Antibody variants against a bacterial DUF4926 domain-containing protein

Target, a DUF4926 domain-containing protein or one domain of it: MELPCDVLLHNSLIGLKGTAGTLVRINEAGYYEVDLTFGDKTHRVMLPIADTVVIEREPQPAGIEADFEIER

Starting antibody Fv, numbered sequentially along each chain: VH: EVQLLESGGGLVQPGGSLRLSCAASGFTFSSYAMSWVRQAPGKGLEWVSSINADGSEIYYADSVKGRFTISRDNSKNTLYLQMNSLRAEDTAVYYCARDSGKGSDEFYELDVWGQGTTVTVSS VL: QAVLTQPASLSASPGASASLTCTLRSGFIVLLYIIYWYQQKPGSPPQYLLRYQTDAYKQQGSGVPSRFSGSKDASANAGILLISGLQSEDEADYYCMIWDYGEEVFGGGTKLTVL

Folding the sequences together gives this model.
């Protein structure tokens, strides 16, 4: 996966359910660094790798979504 | 022993300039991002500027953008802050701090701080 | 409007606990941010205490006693620094910080008095 890239994010602990974002970096401390847009700005946030499912987005027809892993 | 030592503070008139230096020792300076953080008398901490390990990424607070320039010389283990067009509200203790994120692209906590150097802007 | 808001002061007795809050402005979601905490004693530079994202993703600063801990209150949109078993040397100013898109954003600080 070449970075940065557009992604869909799932993390039930913080309420991300197929949330669109840009994966900027995977850091060695165990985080995805992701740009998310909410509240009228783009935020750069750190998401724990172990609790976050990341699906790389490629150009595709509108309305296609990948299945998400359900954590238990 | 990891140390940071700031210098170059002093009294200056509004509109003047100063150059702050921060001498680093006891660690591989070129592997760490660095920040300047200031504190006005009796006030809280205010981030001023950051620079990554190789100098390719630089960030400034809006209050200093266009007037201050952060730089580093990794061969001399020294961080700099060139301050131009100084204003009374720039009066503060200026701290040099090391970001604990090793590697070129990571920013985390400021884990080592210098003792600070005082800048007073007064007519 | 400030991005991070901390109460200006807080008092607690020796041996008690103090809970210091760091509230993010509307438009920020505390669950998405790592909350960093610093201590500053009079006449000294700040010192790093800890960072907190989740219970699984947190880090204690070197030499920082385990009686210092972090958490979050999602309903209040706040990071929390808990200091248990308060000692007189815990009397200090405490700052929270987030990293926001290349910028380090500090709260205004809380002066903790141990009486």
């Amino acid at each position: 996966m070449e970075l940065p890239c557009d992604v869909l994010l799932h993390n039930s602990l913080i309420g991300l359910k197929g949330t669109a974002g840009t994966l900027v970096r995977i850091n060695e401390a165990g985080y995805y660094e992701v740009d998310l847009t909410f509240g009228d700005k783009t935020h750069r946030v750190m998401l724990p790798i172990a609790d976050t499912v990341v699906i790389e987005r490629e150009p595709q027809p509108a309305g296609i979504e990948a299945d998400f892993e359900i954590e238990r | 022993e990891v140390q940071l030592l700031e210098s170059g503070g002093g009294l200056v008139q509004p509109g003047g300039s100063l150059r702050l230096s921060c001498a680093a020792s006891g660690f591989t300076f070129s592997s760490y991002a660095m920040s300047w953080v200031r504190q006005a008398p009796g006030k809280g901490l205010e981030w001023v500027s950051s620079i990554n390990a190789d100098g390719s990424e630089i960030y400034y607070a809006d209050s200093v953008k266009g007037r201050f320039t952060i730089s580093r010389d990794n061969s001399k283990n020294t961080l700099y802050l060139q301050m131009n067009s100084l204003r009374a509200e720039d009066t503060a203790v200026y701290y040099c701090a090391r970001d604990s994120g090793k590697g070129s692209d990571e920013f985390y906590e400021l884990d080592v701080w210098g003792q600070g150097t005082t800048v007073t802007v007064s007519s | 409007q400030a991005v991070l808001t901390q109460p200006a002061s807080l008092s607690a007795s020796p041996g008690a606990s103090a809970s210091l809050t760091c509230t993010l402005r509307s438009g920020f979601i505390v669950l998405l941010y790592i909350i960093y905490w610093y201590q500053q004693k009079p006449g000294s530079p700040p010192q790093y205490l800890l960072r907190y994202q989740t219970d699984a993703y947190k880090q204690q600063g070197s030499g920082v006693p385990s009686r210092f801990s972090g958490s979050k209150d999602a309903s209040a949109n706040a990071g929390i620094l808990l200091i248990s078993g308060l000692q007189s040397e815990d009397e200090a100013d405490y700052y929270c910080m987030i990293w926001d898109y290349g910028e380090e954003v500090f709260g205004g600080g809380t002066k903790l008095t141990v009486l």

Nothing here is measured in an assay; all structures and effects on binding are a model's predictions.

1. Are light-chain L32P and Y57R together likely to strengthen binding? Result: No, they are predicted to weaken it, so the starting antibody remains the working design. Light-chain L32, in CDR-L1, sits against a hydrophobic patch of target I14, L16, L36, F38 and V45. Light-chain Y57, in CDR-L2, lies on target Y31, P48 and A50 and hydrogen-bonds to the A50 backbone. The mutant cannot be placed reliably on the target. Proline may distort the loop, and arginine may suit a largely nonpolar surface poorly, but their effects cannot be separated.

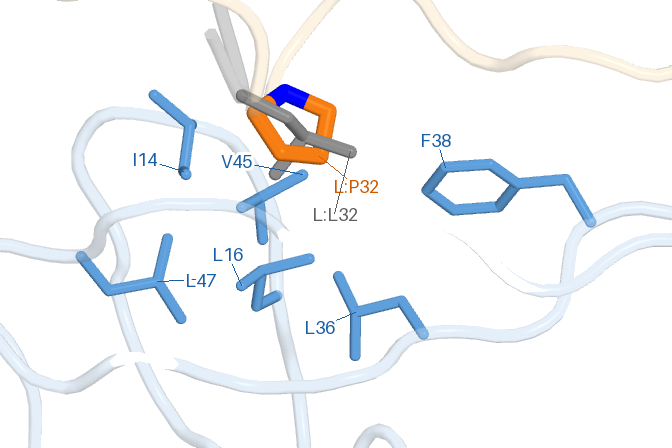
Light-chain L32P near target I14, L16, L36, F38 and V45, with the old side chain gray, the new one orange and target residues blue. These views use one predicted model apiece and draw its polar contacts as dashes; a bond that most other predictions lack is treated as absent in the text.

2. With light-chain D100G, is binding to the target tightened or loosened? Result: Loosened, according to the prediction, and the edit is dropped. This CDR-L3 aspartate forms a salt bridge with target K41. Glycine has no side chain to pair with that charge and makes a loop more flexible. Either could account for the loss, though the mutant's position on the target is too uncertain to tell.

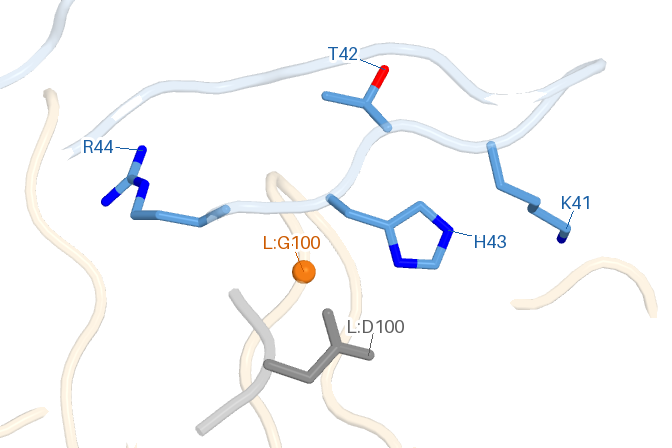
Light-chain D100G beside target K41, T42, H43 and R44.

3. How do light-chain L31W and R51L change binding? Result: They erode predicted binding, and neither is kept. Light-chain L31, in CDR-L1, rests on target I14, while R51, in the light-chain framework, has no consistent contact with the target. No dependable bound arrangement emerges for the mutant. The bulky tryptophan might crowd the interface, or the framework edit might unsettle nearby loops, but there are no new contacts to confirm either idea.

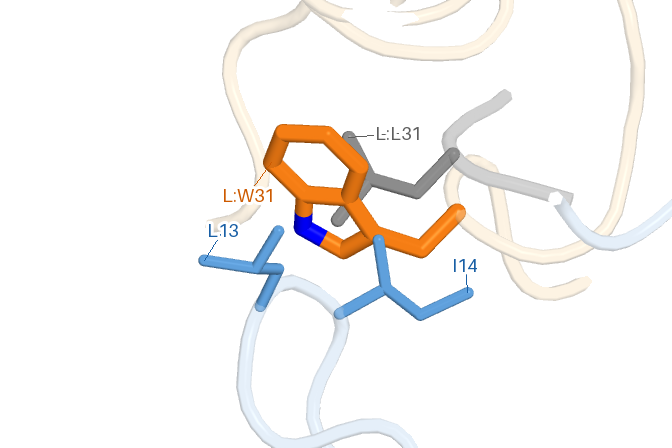
Light-chain L31W near target L13 and I14.

4. Is the mutant with light-chain Y33W and A56K a stronger binder than the working design? Result: Yes, it is predicted to be stronger, and it becomes the working design. In CDR-L1, tryptophan keeps tyrosine's packing against target H43 and V45 but loses the hydrogen bond to H43. In CDR-L2, where alanine makes no lasting contact, lysine forms a salt bridge with target D51. Heavy-chain F107 also settles onto target A29, Y31 and M46, while heavy-chain hydrogen bonds to target R25 and N27 disappear. Both the broader ring and the new charge pair may help.

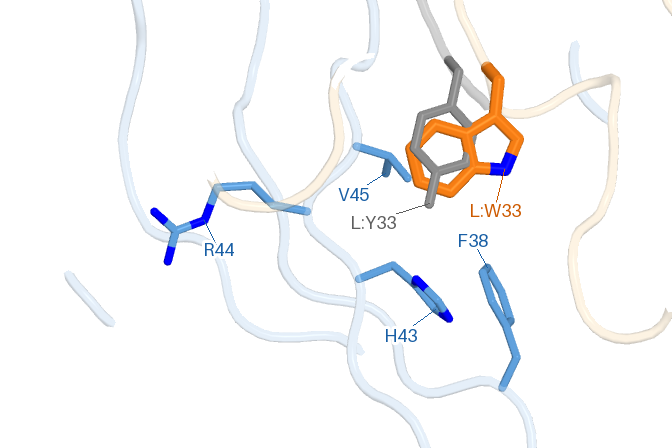
Light-chain Y33W among target F38, H43, R44 and V45.

5. Are heavy-chain F107M and light-chain Y101K likely to strengthen binding? Result: Yes, the predicted gain is large, and both join the working design. Methionine in CDR-H3 covers the same target residues as phenylalanine, A29, Y31 and M46, and its flexible chain may fit them more comfortably. Lysine in CDR-L3 lies along target R44 as tyrosine does, although it brings two positive charges together. The contacts do not explain so large a gain or show how the edits share it.

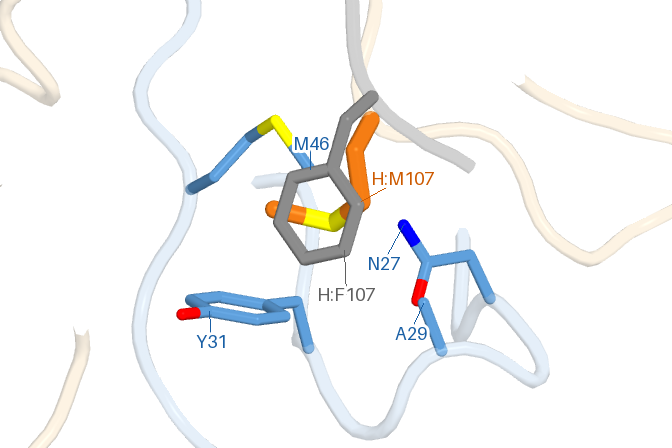
Heavy-chain F107M with target N27, A29, Y31 and M46.

6. With light-chain W33L and K56Y, is binding tightened or loosened? Result: Greatly loosened in the model, so both edits are discarded. Tryptophan's packing on target H43 and V45 shrinks to a glancing contact between leucine and V45. Tyrosine gives up lysine's salt bridge with target D51 and only brushes target L13. Light-chain L31 and I34 also lose contact with target I14 and Y31, respectively. The aromatic ring at light-chain 33, the charge at 56, or both appear to matter.

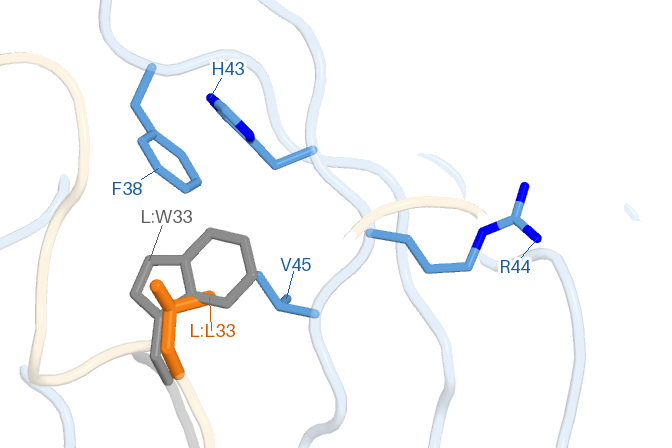
Light-chain W33L among target F38, H43, R44 and V45.

7. What do light-chain L31I and K101L do to binding? Result: They are expected to erode it, and the working design stands. Isoleucine preserves the contact with target I14. The new leucine touches target H43 as well as R44 and removes the meeting of like charges, while heavy-chain D105 gains contact with target N27. These changes look harmless or even helpful, so the contacts leave the loss unexplained.

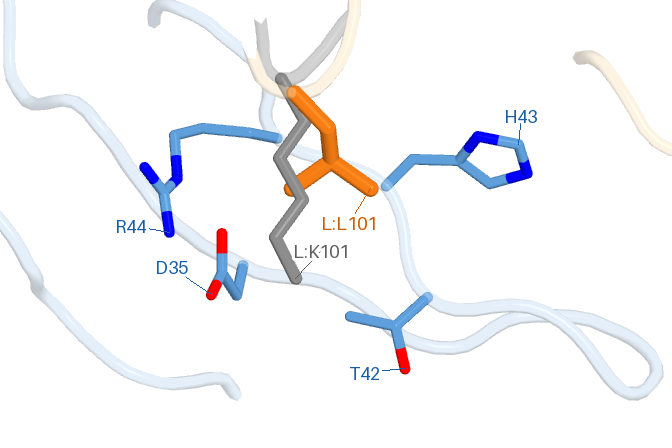
Light-chain K101L near target D35, T42, H43 and R44.

8. Is the heavy-chain S104N mutant a stronger binder than the working design? Result: No, it is computed to be about equivalent and is not adopted. This CDR-H3 serine rests on target E28, with a hydrogen bond between their backbones. Asparagine instead bonds through its backbone to target R25. Heavy-chain D105 gains contact with target N27, and heavy-chain Y108 loses a hydrogen bond to target E33. The loop seems to trade polar contacts of similar worth.

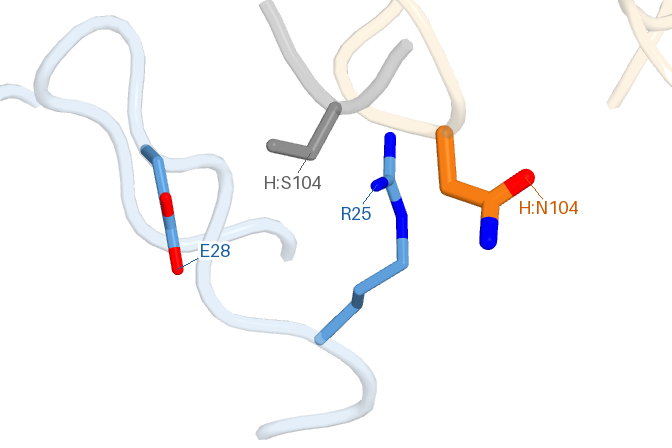
Heavy-chain S104N beside target R25 and E28.

9. Is heavy-chain M107V likely to strengthen binding? Result: No, it is predicted to weaken it, so methionine stays. Methionine spans target A29, Y31 and M46, whereas valine loses Y31 and only grazes the other two. Both side chains are nonpolar, but valine is shorter and branches next to the backbone. This single edit suggests that the position needs reach as well as hydrophobicity.

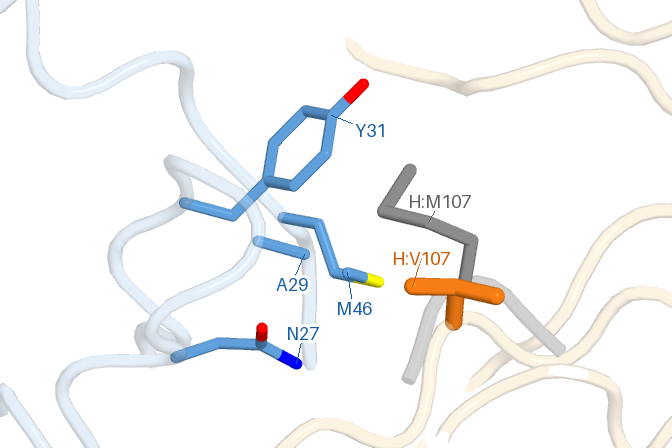
Heavy-chain M107V with target N27, A29, Y31 and M46.

10. With light-chain L31V, is binding tightened or loosened? Result: Seemingly neither, going by the prediction, and the working design keeps leucine. Leucine leans on target I14, which valine, one carbon shorter, hardly reaches. Because the contact fades at no clear cost, it probably contributes little, even though it pairs two hydrophobic side chains.

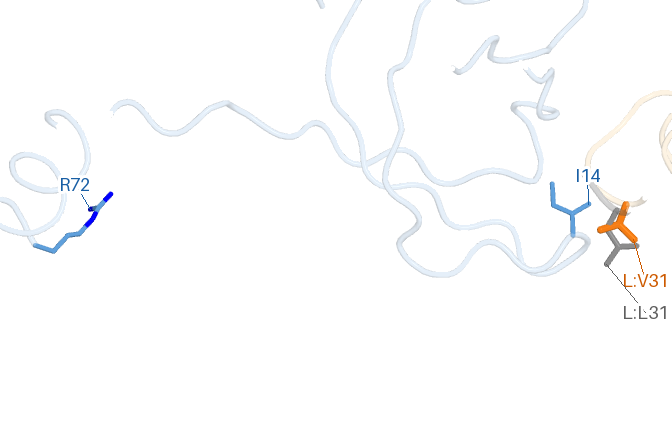
Light-chain L31V near target I14 and R72.

11. How do heavy-chain E106F and light-chain W99V change binding? Result: They leave modelled binding about as it is, and neither is carried forward. In CDR-H3, phenylalanine retains the backbone hydrogen bond to target N27 but loses both glutamate's salt bridge with target R25 and its likely repulsion from target E33. Heavy-chain E57 pairs with that arginine instead. In CDR-L3, valine gives up most of tryptophan's packing on target R44, and the charge of light-chain K101 no longer sits near that residue. With other contacts also shifting, gains and losses may cancel.

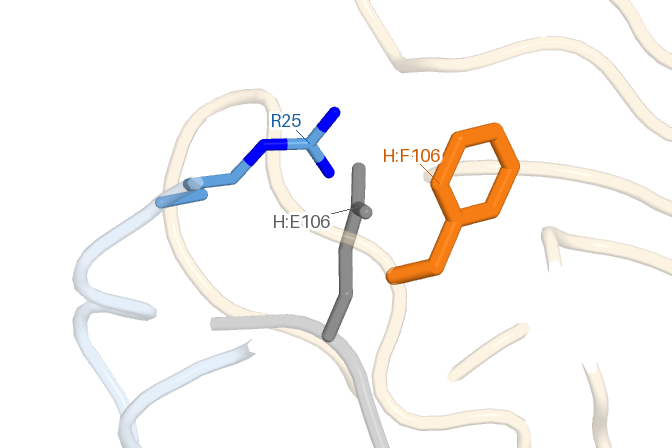
Heavy-chain E106F beside target R25.

12. Is the light-chain K101Q mutant a stronger binder than the working design? Result: No, it is predicted to be weaker, and lysine is retained. Glutamine keeps the contact with target R44, adds target H43 and removes the local charge conflict, much as leucine does in mutant 7. Here light-chain R25 also comes near the like-charged target K41, but that does not happen with leucine. The two mutants point to a preference for lysine that its direct contacts do not explain.

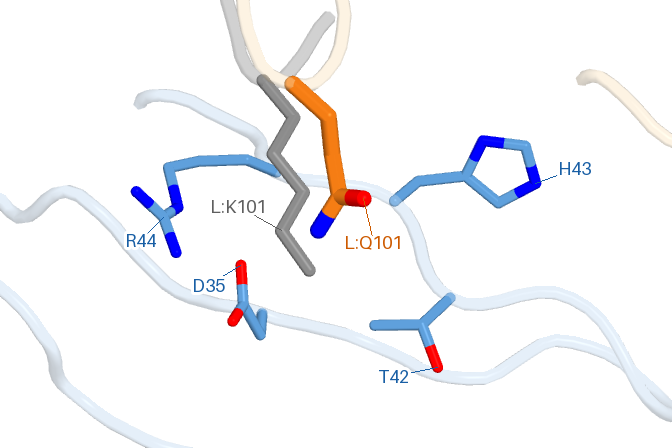
Light-chain K101Q near target D35, T42, H43 and R44.

13. Are heavy-chain E106Y and Y108L likely to strengthen binding? Result: No, the pair is predicted to be roughly neutral and is set aside. The new tyrosine keeps the backbone hydrogen bond to target N27, and heavy-chain E57 again takes over the salt bridge with target R25. Leucine loses the old tyrosine's hydrogen bond to target E33 and its packing on target M46. Among other shifts, light-chain R51 bonds to target Y31 and light-chain W99 moves from target R44 to E33, which may compensate.

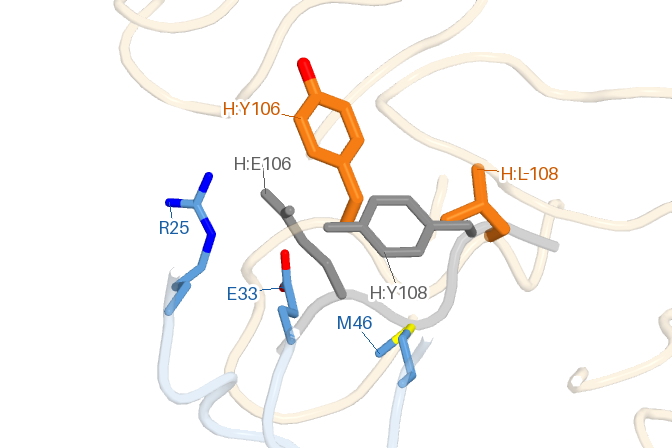
Heavy-chain E106Y and Y108L with target R25, E33 and M46.

14. With light-chain W99A, is binding tightened or loosened? Result: Tightened, by the model's estimate, and the edit enters the working design. Alanine keeps only a trace of tryptophan's contact with target R44, and heavy-chain Y108 loses its hydrogen bond to target E33. In exchange, heavy-chain E57 forms a salt bridge with target R25, heavy-chain D105 meets target N27, and light-chain L31 reaches target R72. Removing bulk may let the surrounding loops settle better. Valine brings no gain in mutant 11, but it is larger than alanine and comes with a second edit.

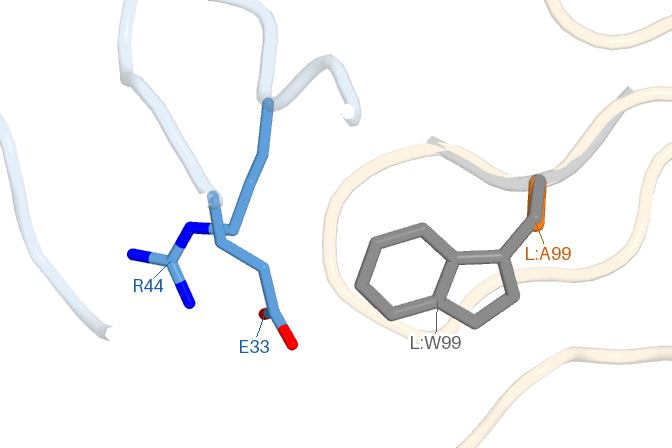
Light-chain W99A near target E33 and R44.

15. What effect do light-chain W33F and I34L have on binding? Result: They leave predicted binding much the same, and the working design is unchanged. Phenylalanine covers target H43 and V45 as tryptophan does. Next to it in CDR-L1, leucine keeps isoleucine's contact with target Y31 but not with M46. Light-chain L31 and R51 also let go of target R72 and Y31, respectively. Set against mutant 6, this suggests that an aromatic face at light-chain 33 holds packing that leucine cannot, although both comparisons involve a second edit.

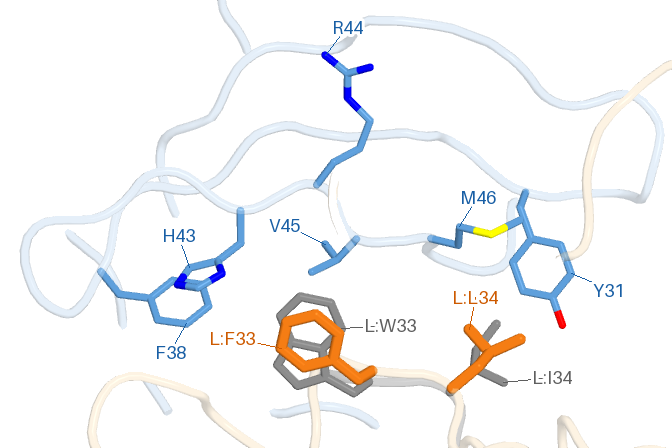
Light-chain W33F and I34L with target Y31, F38, H43, R44, V45 and M46.

16. Is the mutant with heavy-chain D105E and light-chain L31N a stronger binder than the working design? Result: No, the two are predicted to be about equal, and the edits are not kept. The CDR-H3 aspartate touches target N27 and E28 and bonds to the E28 backbone, despite their like charges. The longer glutamate keeps the packing, sheds both that bond and the charge conflict, and forms a salt bridge with target R25. Asparagine loses leucine's contact with target R72 and scarcely meets target I14. The added salt bridge may simply offset what is lost.

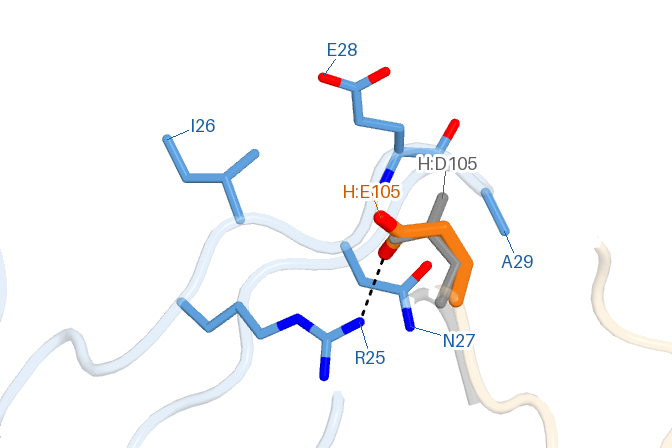
Heavy-chain D105E beside target R25, I26, N27, E28 and A29.

17. Is light-chain L31G likely to strengthen binding? Result: No, the expected effect is about neutral, so leucine remains. Removing the side chain ends the contact with target R72 and leaves almost none with target I14. In line with the valine and asparagine mutants, this suggests that packing at this position adds little.

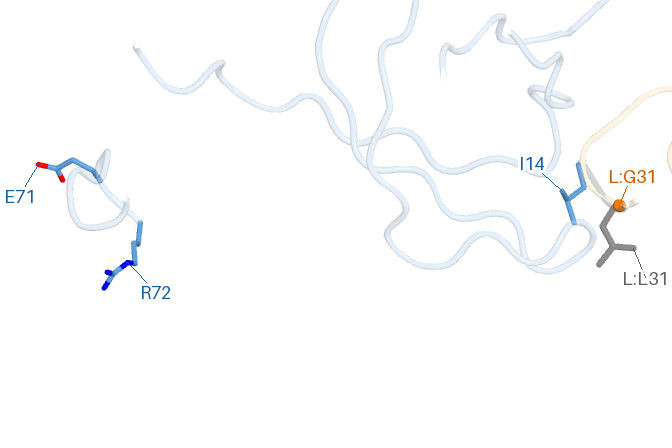
Light-chain L31G near target I14, E71 and R72.

The best design overall is mutant 14, which carries heavy-chain F107M and light-chain Y33W, A56K, W99A and Y101K. It is predicted to bind far better than the starting antibody, and its interface is modelled with confidence.

Its sequence: VH: EVQLLESGGGLVQPGGSLRLSCAASGFTFSSYAMSWVRQAPGKGLEWVSSINADGSEIYYADSVKGRFTISRDNSKNTLYLQMNSLRAEDTAVYYCARDSGKGSDEMYELDVWGQGTTVTVSS VL: QAVLTQPASLSASPGASASLTCTLRSGFIVLLWIIYWYQQKPGSPPQYLLRYQTDKYKQQGSGVPSRFSGSKDASANAGILLISGLQSEDEADYYCMIADKGEEVFGGGTKLTVL

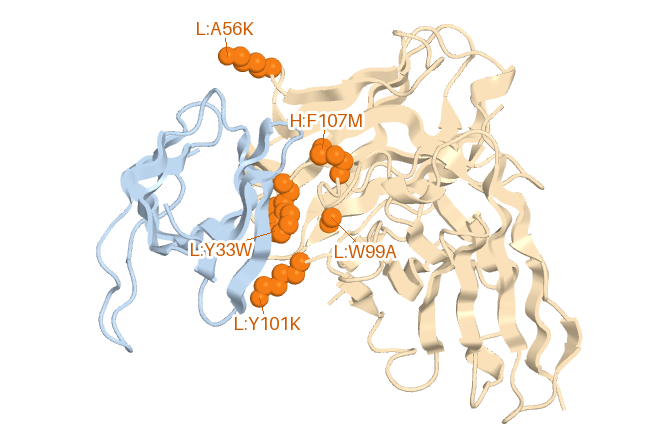
The whole final complex, with the target pale blue, the antibody pale orange and the side chains that differ from the start shown as orange spheres.

Against this target, the predictions favor nonpolar side chains large enough to cover its strand surfaces. Heavy-chain 107 suits a long, flexible methionine across target A29, Y31 and M46. Light-chain 33 appears to suit an aromatic ring on target H43 and V45, and light-chain 32 a leucine against target L16, L36, F38 and I70, although the evidence for both comes from paired edits.

Around these, the favored polar contacts join light-chain K56 and Y57 to target D51, light-chain D100 to target H43 and the R44 backbone, and heavy-chain E57 to target R25. Near target R44, the predictions prefer a small alanine at light-chain 99 and, despite its charge, lysine at light-chain 101. Light-chain 31 tolerates smaller residues, and heavy-chain 104, 105, 106 and 108 accept the replacements tried, mostly in pairs, with no clear benefit.

The predictions weigh against valine at heavy-chain 107, glycine at light-chain 100 and glutamine at light-chain 101, each tested alone. They also disfavor the light-chain pairs L32P with Y57R, L31W with R51L, L31I with K101L and, most strongly, W33L with K56Y.